# Replacements in a minibinder for a TerB family tellurite resistance protein

The target is a TerB family tellurite resistance protein from Treponema, possibly just one domain of it.

Target sequence: MYLNRLSGEQKELFLDLCIHASKADGIFAEEEKQYIQQYCIEMQLETVRYSAQNNLENVIKKITEVSTDIDLKIILFEIAALVLSDNTFDKQEQNLVDKLTVAFQLGADFKEKALTQLKNLMNVYGEVNRLLFESV

Starting binder sequence: HPLTKKERKAAKARLKRLQAFLAKLKEVYRVAGLHYEYLQREYAKAVSAGDDKRAAEVAGQLKFVASFMGQVSRMILKTKVKIKAVKKALS

Modelled complex:
């Protein structure tokens, strides 16, 4: 939904970030291909790719140069949410998110506030599921 | 590369946390899907009644829920990748 706010150039750079966020050793798992395909569909990109066109440093530089603060918030949130798991990031994911946090200059607590709201939203749906589908 | 006893214990604990997170995401996805289906029926009712303001409001809610479900779907896929990696390290 919010990704469609991005320009065509920003969408290609965001796709590069998604590829860099993957734990591929040069070979993508089917699940990784699936979420990359889902991003391409959501962004209405005509072509799906699995290799980055830019290295990470150049992607970050270009995104920062062409993006508003609102766009940077959208991008950081999507990447941080994508790699979120058991309340931790692995080392490579943490390094990526830290680089984005520093480069985007969105304030120290933006990412944590945004992820807290995502977790709260997930908890609401999870509580409804528990109420409806578990024995009393 | 074989894991030490300490590393194996930590990997097993991480696997359990990842599996719990995956289960939570699947529950969330299912309930969001039910909410989406409810909103589809509300949209149809608003259109049938000629209630353009309500139809537009529900259309916005449908877009939000679809986007959220897309995000959760991608988190499910990413979590499955992490689980596979931890299982491989333990095998």
């Amino acid at each position: 939904m919010y990704l469609n706010r991005l320009s065509g150039e920003q969408k290609e750079l965001f796709l590069d970030l998604c590829i860099h966020a993957s734990k591929a050793d040069g070979i993508f798992a089917e699940e990784e291909k699936q979420y990359i395909q889902q991003y391409c569909i959501e962004m209405q990109l005509e072509t799906v790719r699995y290799s980055a066109q830019n290295n990470l440093e150049n992607v970050i530089k270009k995104i920062t140069e062409v993006s508003t603060d609102i766009d940077l918030k959208i991008i950081l949130f999507e990447i941080a949410a994508l790699v979120l798991s058991d309340n931790t990031f692995d080392k490579q994911e943490q390094n990526l998110v830290d680089k984005l946090t520093v480069a985007f200059q969105l304030g120290a607590d933006f990412k944590e506030k945004a992820l807290t709201q995502l977790k709260n939203l997930m908890n609401v749906y999870g509580e409804v599921n528990r109420l409806l589908f578990e024995s009393v | 590369h074989p894991l030490t006893k300490k590393e194996r214990k930590a990997a097993k604990a991480r696997l359990k946390r990842l599996q719990a997170f995956l289960a939570k995401l699947k529950e969330v996805y299912r309930v969001a899907g039910l909410h989406y289906e409810y909103l589809q029926r509300e949209y149809a009712k608003a259109v049938s009644a000629g209630d353009d303001k309500r139809a537009a409001e529900v259309a916005g809610q449908l877009k939000f829920v679809a986007s959220f479900m897309g995000q959760v779907s991608r988190m499910i896929l990413k979590t499955k990748v992490k689980i596979k990696a931890v299982k491989k390290a333990l095998s």

All structures and outcomes here are computed predictions of the interface, and none has been checked by experiment.

Design 1. L18F and R74Q alter both binder helices. L18, in the first helix, rests against target D86. R74, in the second, lies along target Y35, Q38 and Y39, hydrogen-bonds to Y39 and forms salt bridges with E42 and E78. Predicted affinity falls sharply, and the starting binder remains the running best. F18 shifts to target S85, while Q74 keeps only its contacts with Q38 and Y39. A bulky ring beside the target's loop or the lost arginine interactions could be responsible, but the pair cannot tell us which.

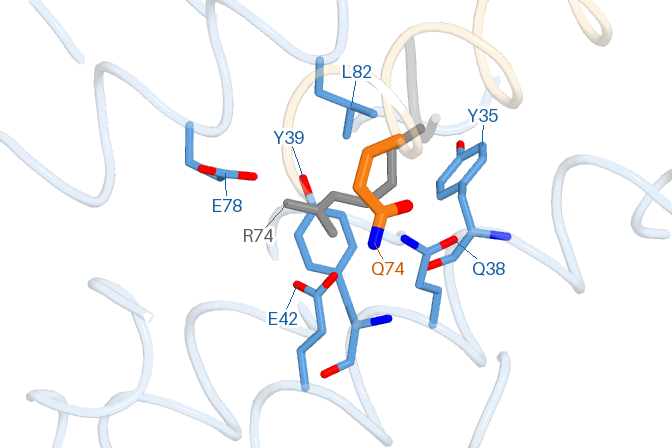
R74Q is shown with target Y35, Q38, Y39, E42, E78 and L82, with the old side chain gray, the new one orange and the target's residues blue. Each close-up shows one of several predicted models, with close polar atoms joined by dashes; the text follows the consensus of the predictions, so the two can differ.

Design 2. K24N shortens a first-helix lysine that hydrogen-bonds to target N123. Predicted affinity is about the same, and the replacement is not kept. N24 loses that bond and only grazes target R130. The bond probably contributes little, as is common when water can supply equally good partners.

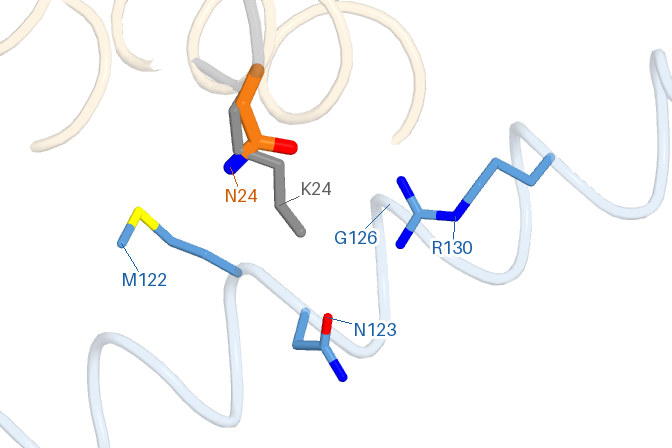
K24N is shown with target M122, N123, G126 and R130.

Design 3. L18I moves the branch point of the binder side chain that rests against target D86. There is little change in predicted affinity, so L18 stays. Isoleucine touches D86 too, which suggests that this spot accepts either shape at this size.

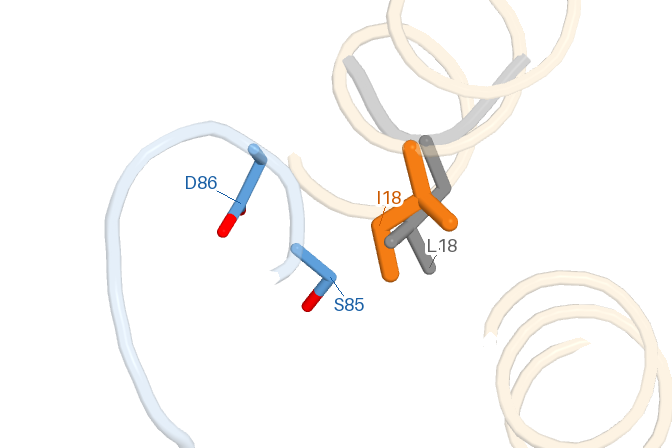
L18I is shown beside target S85 and D86.

Design 4. R14Q replaces a first-helix arginine that forms a salt bridge with target D86. F68M replaces a second-helix ring nestled among target L118, L121, M122 and Y125. Predicted affinity falls, and both are dropped. Q14 hardly reaches D86, and M68 trades L118 and M122 for target M1. Binder V28 and V31 also lose touch with Y125. A flexible methionine may fill this hydrophobic patch less well than a ring, though the missing salt bridge is another plausible cause.

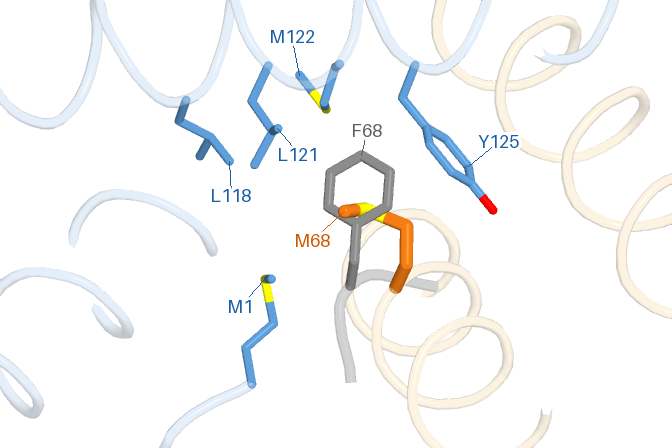
F68M is shown among target M1, L118, L121, M122 and Y125.

Design 5. E27D removes a methylene group from a first-helix glutamate that leans on target N129. Predicted affinity rises, making this the running best. D27 keeps the contact and adds a hydrogen bond to N129, so the shorter side chain seems to put its carboxylate at a better distance from the amide. Contacts also shift elsewhere, with binder R30 reaching target F133 and binder K63 reaching M1 and Y2, so the bond may not be the whole explanation.

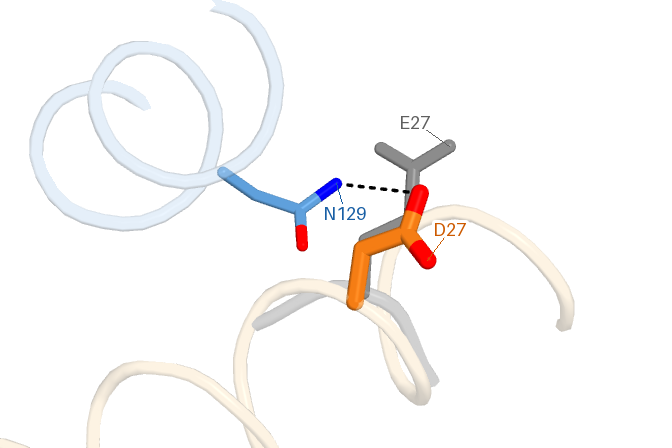
E27D is shown next to target N129.

Design 6. F21L, V31E and F68M change three hydrophobic binder residues. F21 covers target L84, S85 and D86; V31 meets Y125, V128 and N129; and F68 sits against L118, L121, M122 and Y125. The result is a large fall in predicted affinity, and none is kept. Binder L21 retains only S85, binder E31 only N129, and M68 only L121 and Y125. Binder D27 also loses its bond to N129. Shrinking two rings and putting a charge beside nonpolar side chains probably weakens the hydrophobic contact, although no single replacement can be blamed.

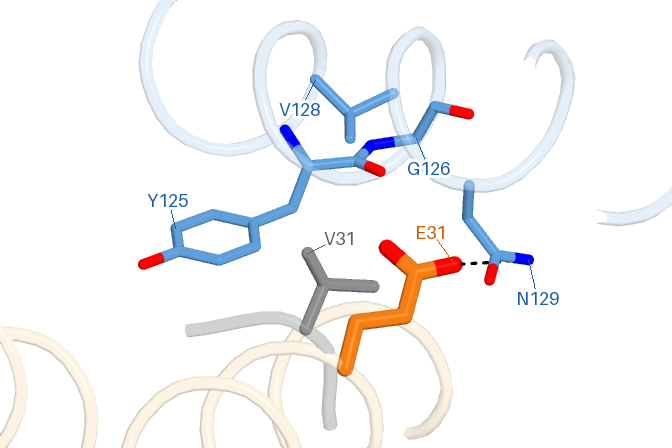
V31E is shown with target Y125, G126, V128 and N129.

Design 7. K24F, K45Q and Q71M are made together. Binder K24 hydrogen-bonds to target N123, and K45 has no lasting target contact. Q71, in the second helix, touches target F77, E78 and A81 and hydrogen-bonds to E78. Predicted affinity rises, and all three enter the running best. F24 lies against target M122 and N123, M71 gives up the hydrogen bond but reaches L118 as well, and Q45 stays clear of the target. Burying more nonpolar surface at 24 and 71 is the likely benefit, though neither replacement is tested alone.

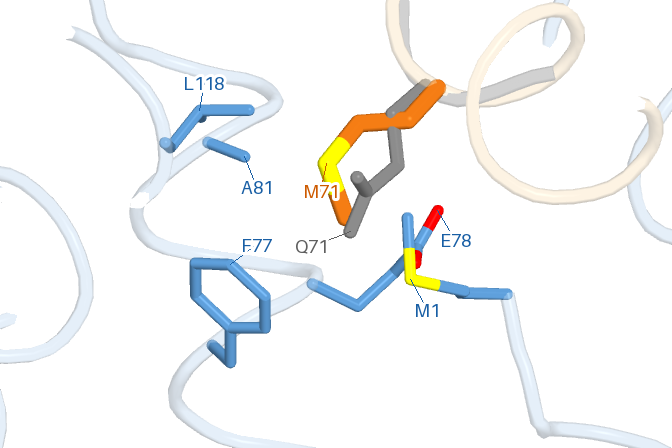
Q71M is shown among target M1, F77, E78, A81 and L118.

Design 8. D27E restores the original glutamate in place of the aspartate bonded to target N129. V31L enlarges the binder valine that touches target Y125, V128 and N129. With this pair predicted affinity rises, and the design becomes the running best. L31 now lies over target G126 and R130, and binder L25 reaches M122. Binder E27 forms a salt bridge with R130 and binder R30 with E134, although each also comes near a like charge. Glycine leaves room on a helix surface, and leucine may fill it while the charges settle into new pairs. The better residue at 27 therefore seems to depend on its neighbors.

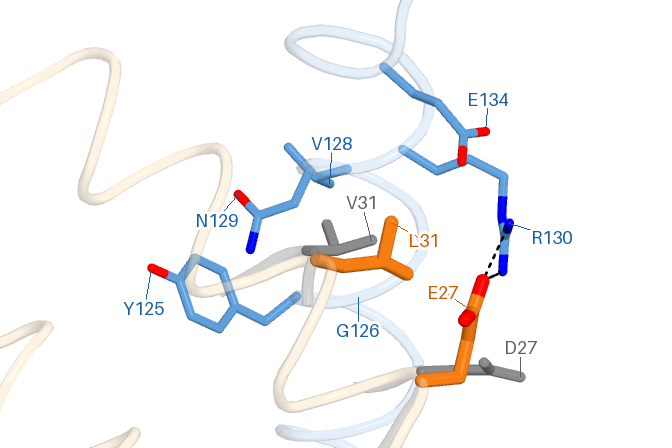
V31L and D27E are shown with target Y125, G126, V128, N129, R130 and E134.

Design 9. Y38F removes the hydroxyl from a first-helix ring touching target F133, and V81L enlarges a second-helix valine lying against target E31 and E32. Predicted affinity holds steady, and neither is adopted. F38 still meets F133, so the hydroxyl appears dispensable. L81 touches only E32, and binder K78 loses its hydrogen bond to the backbone of target A21. Extra hydrophobic bulk seems to offer little beside these acidic residues.

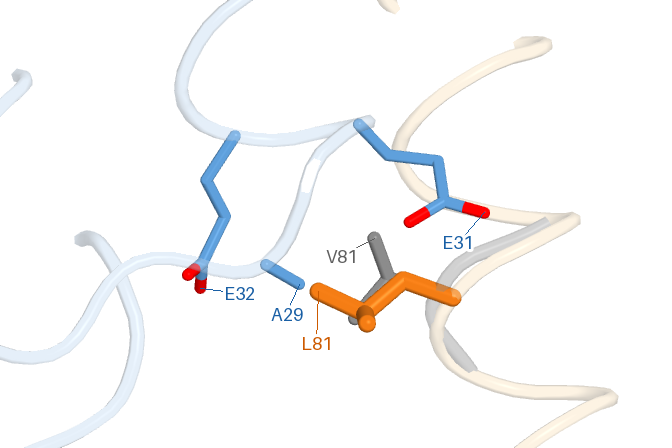
V81L is shown near target A29, E31 and E32.

Design 10. A32L enlarges a first-helix alanine that only brushes target Y125 and N129. Predicted affinity falls, so A32 stays. L32 does make fuller contact with Y125, and the backbone of binder L31 gains a hydrogen bond to N129, while binder R14 loses a salt bridge to target D90. The local contacts do not explain the fall. One possibility is that leucine crowds the space and shifts the helix.

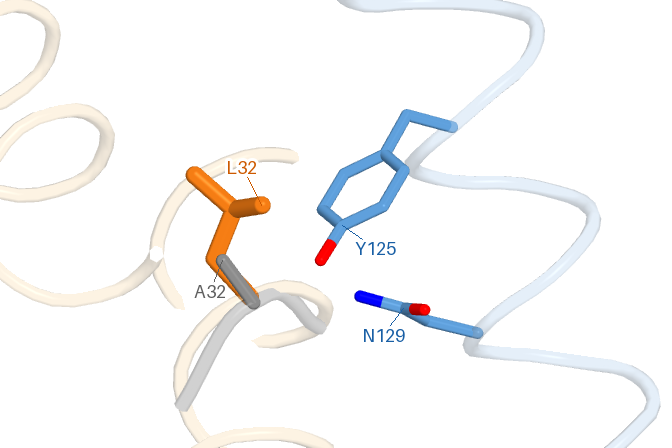
A32L is shown beside target Y125 and N129.

Design 11. L31G, K63Q and Q45E come together. Binder L31 covers target G126 and R130, K63 in the second helix skims target N4, and Q45 is away from the target. Predicted affinity falls, leaving design 8 as the running best. G31 makes only faint contact with Y125 and N129, neither E45 nor Q63 holds a target contact, and binder L25 leaves M122. The glycine is the likeliest cause, since it removes an interface side chain and tends to destabilize helices, but its effect is not isolated.

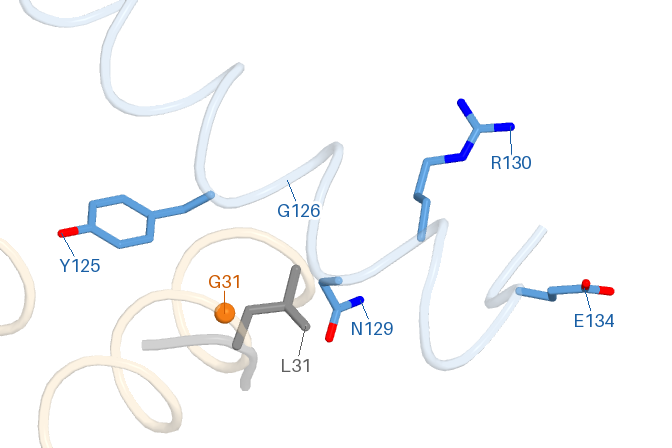
L31G is shown with target Y125, G126, N129, R130 and E134.

Design 12. L18M and L25F replace first-helix leucines that touch target D86 and M122, respectively. Predicted affinity hardly moves, and both leucines stay. M18 turns to target T88, and F25 reaches S85 and D86 as well as M122. Binder K82 gains a salt bridge to D86, but the R17 bridge to D86 and the R14 bridge to D90 disappear. Gains and losses around this target loop may simply cancel.

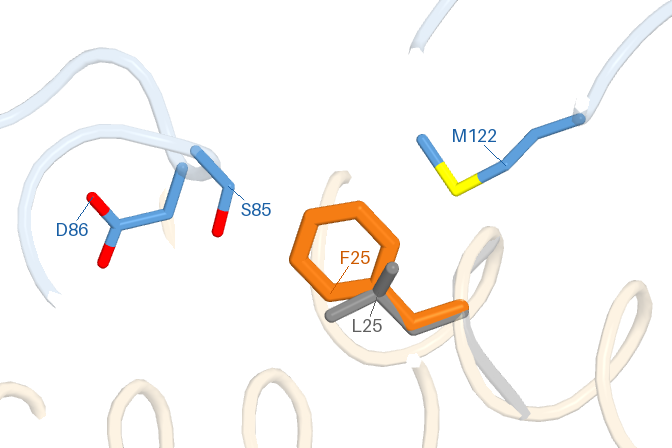
L25F is shown with target S85, D86 and M122.

Design 13. T79A trims a second-helix threonine that has only a glancing contact with target L84. Predicted affinity is essentially unchanged, and T79 is retained. A79 makes no lasting contact, which suggests that the threonine adds little at the interface.

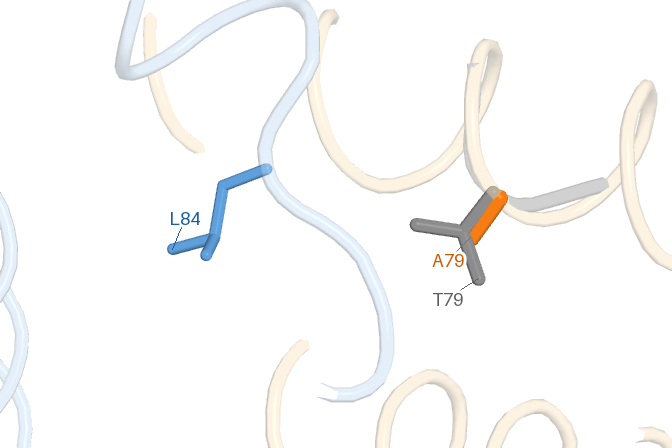
T79A is shown near target L84.

Design 14. E37R reverses a charge in the binder's first helix, and G60D adds one in the second. Neither original residue has a persistent target contact. Predicted affinity stays about level, and the pair is not carried forward. R37 and D60 also remain out of contact, probably too far away for their charges to matter much.

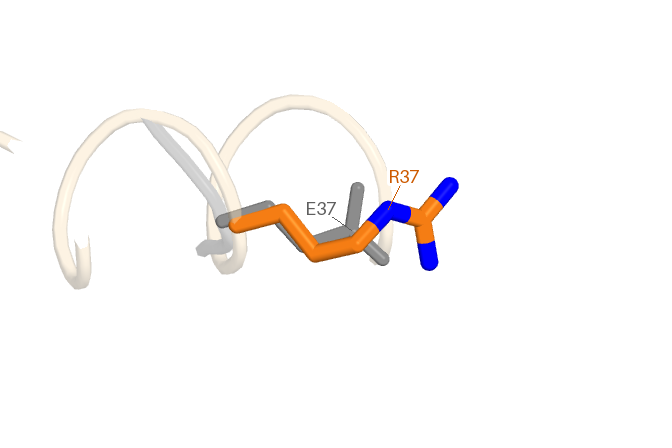
E37R is shown with no target residue close enough to be drawn.

Design 15. M75Y and K84R both lie in the second helix. M75 fits among target L84, L118 and M122, while K84 rests on target E31 and forms a salt bridge with it. Predicted affinity falls, and both are discarded. R84 preserves the bridge, but Y75 leaves L84 and M122 for A81 and L82, keeping L118. The binder's R14 bridge to D90 and R17 bridge to D86 also go. The rigid, polar-tipped tyrosine probably fits this hydrophobic site less well than methionine, though K84R may contribute.

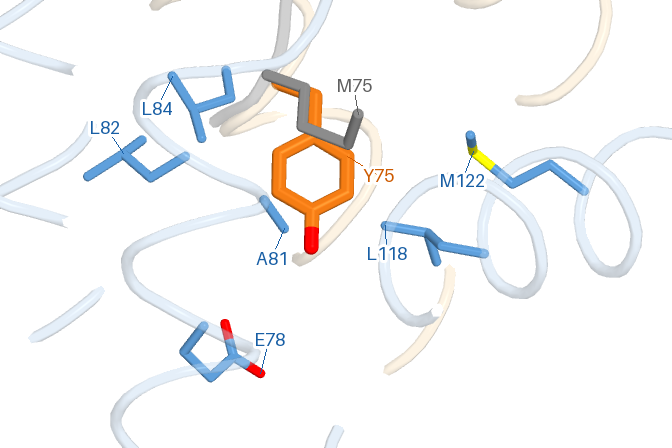
M75Y is shown among target E78, A81, L82, L84, L118 and M122.

Design 16. F68Y, R74E and K84I all change the second helix. F68 touches target M1, L121, M122 and Y125. R74 lies along Y35, Q38 and Y39 and pairs with E42 and E78, and K84 pairs with target E31. Predicted affinity is about the same, and the running best stands. Y68 keeps the ring's contacts, I84 scarcely reaches target E31, and E74 still touches Y35 and Y39 but sits near the like charge of E42. Unless the tyrosine compensates, these salt bridges matter less than they appear to, which cautions against blaming design 1 on the loss of arginine's charge.

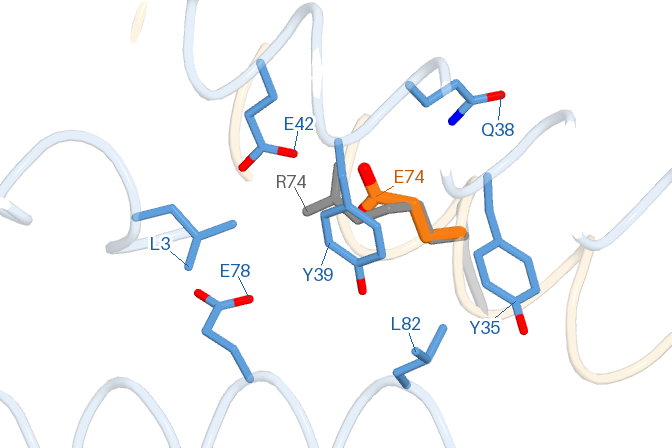
R74E is shown with target L3, Y35, Q38, Y39, E42, E78 and L82.

Design 17. R17D reverses the charge of a first-helix arginine that rests on target D86 and forms a salt bridge with it. No clear change in predicted affinity follows, and R17 stays. D17 still touches D86 despite their like charges, while binder L18 loses that contact. Water may screen the charges here, making both attraction and repulsion weak.

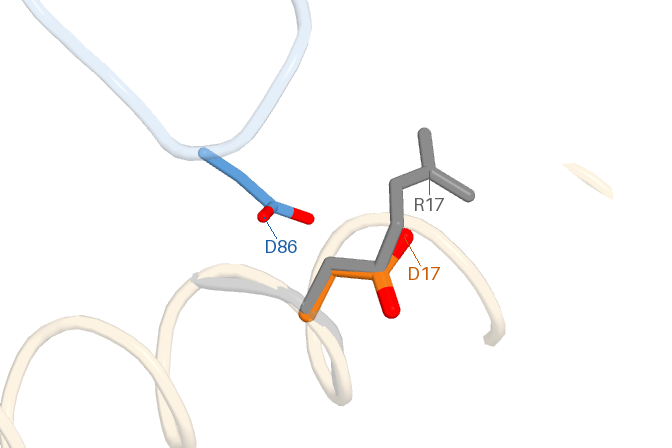
R17D is shown next to target D86.

Design 18. E27D, Y38F and K63F are combined. Binder E27 pairs with target R130 and sits near E134, Y38 touches F133, and K63 grazes N4. Predicted affinity falls, and none is kept. D27 again hydrogen-bonds to N129, F38 loses steady contact, and F63 meets target M1 and Y2. Binder L25 leaves M122, and R14 loses its bridge to D86. The replacement that helps in design 5 may disrupt the arrangement formed with L31, although the other two changes prevent a firm conclusion.

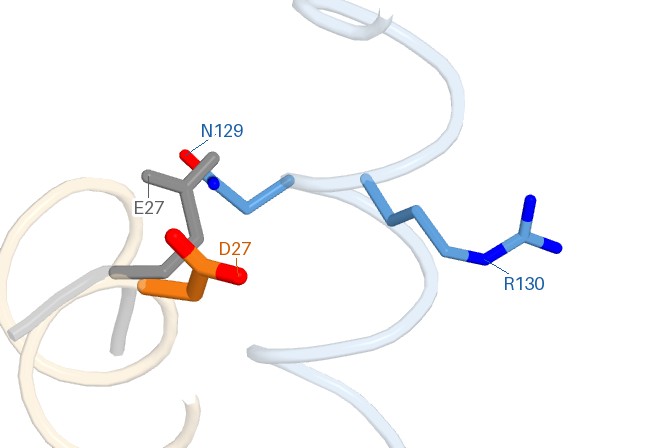
E27D is shown with target N129 and R130.

The best design overall is design 8, with a confidently modelled interface and a predicted affinity far above that of the start. It carries K24F, V31L, K45Q and Q71M, and position 27 is back to glutamate.

Final binder sequence: HPLTKKERKAAKARLKRLQAFLAFLKEVYRLAGLHYEYLQREYAQAVSAGDDKRAAEVAGQLKFVASFMGMVSRMILKTKVKIKAVKKALS

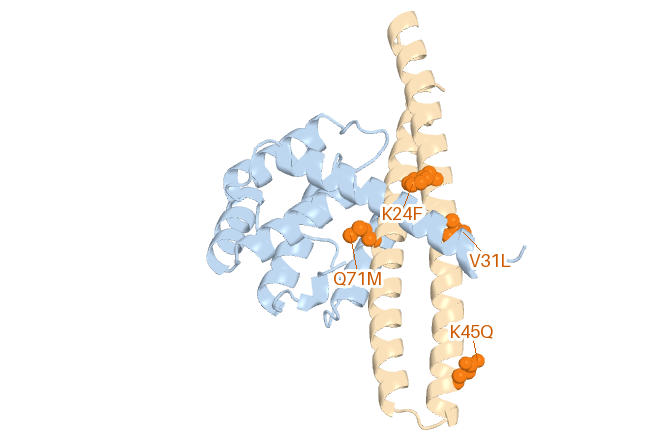
The whole final complex is shown with the target pale blue, the binder pale orange and the side chains that differ from the start as orange spheres.

The predictions favor a binder that covers the target's hydrophobic surface around F77, A81, L84, L118, L121, M122 and Y125. That means an aromatic ring at binder position 68, flexible methionines at 71 and 75, and phenylalanines at 21 and 24. They also favor leucine at 31 over target G126, alongside E27 paired with target R130, and a small residue at 32. Most of these preferences come from grouped replacements, so they are best read as a combination.

Around this core, the modelled binder places R14 against target D86 and D90, H35 against Y125, and K78 and K82 against E93 and nearby backbone groups, though none of these is tested alone. The salt bridges from binder positions 17, 74 and 84 seem more negotiable, and changes at 37, 60 and 79 make little predicted difference.

The clearest thing to avoid is leucine at 32. With less certainty, the predictions also disfavor glycine or glutamate at 31, methionine at 68, tyrosine at 75, leucine at 21, and the pairing of F18 with Q74.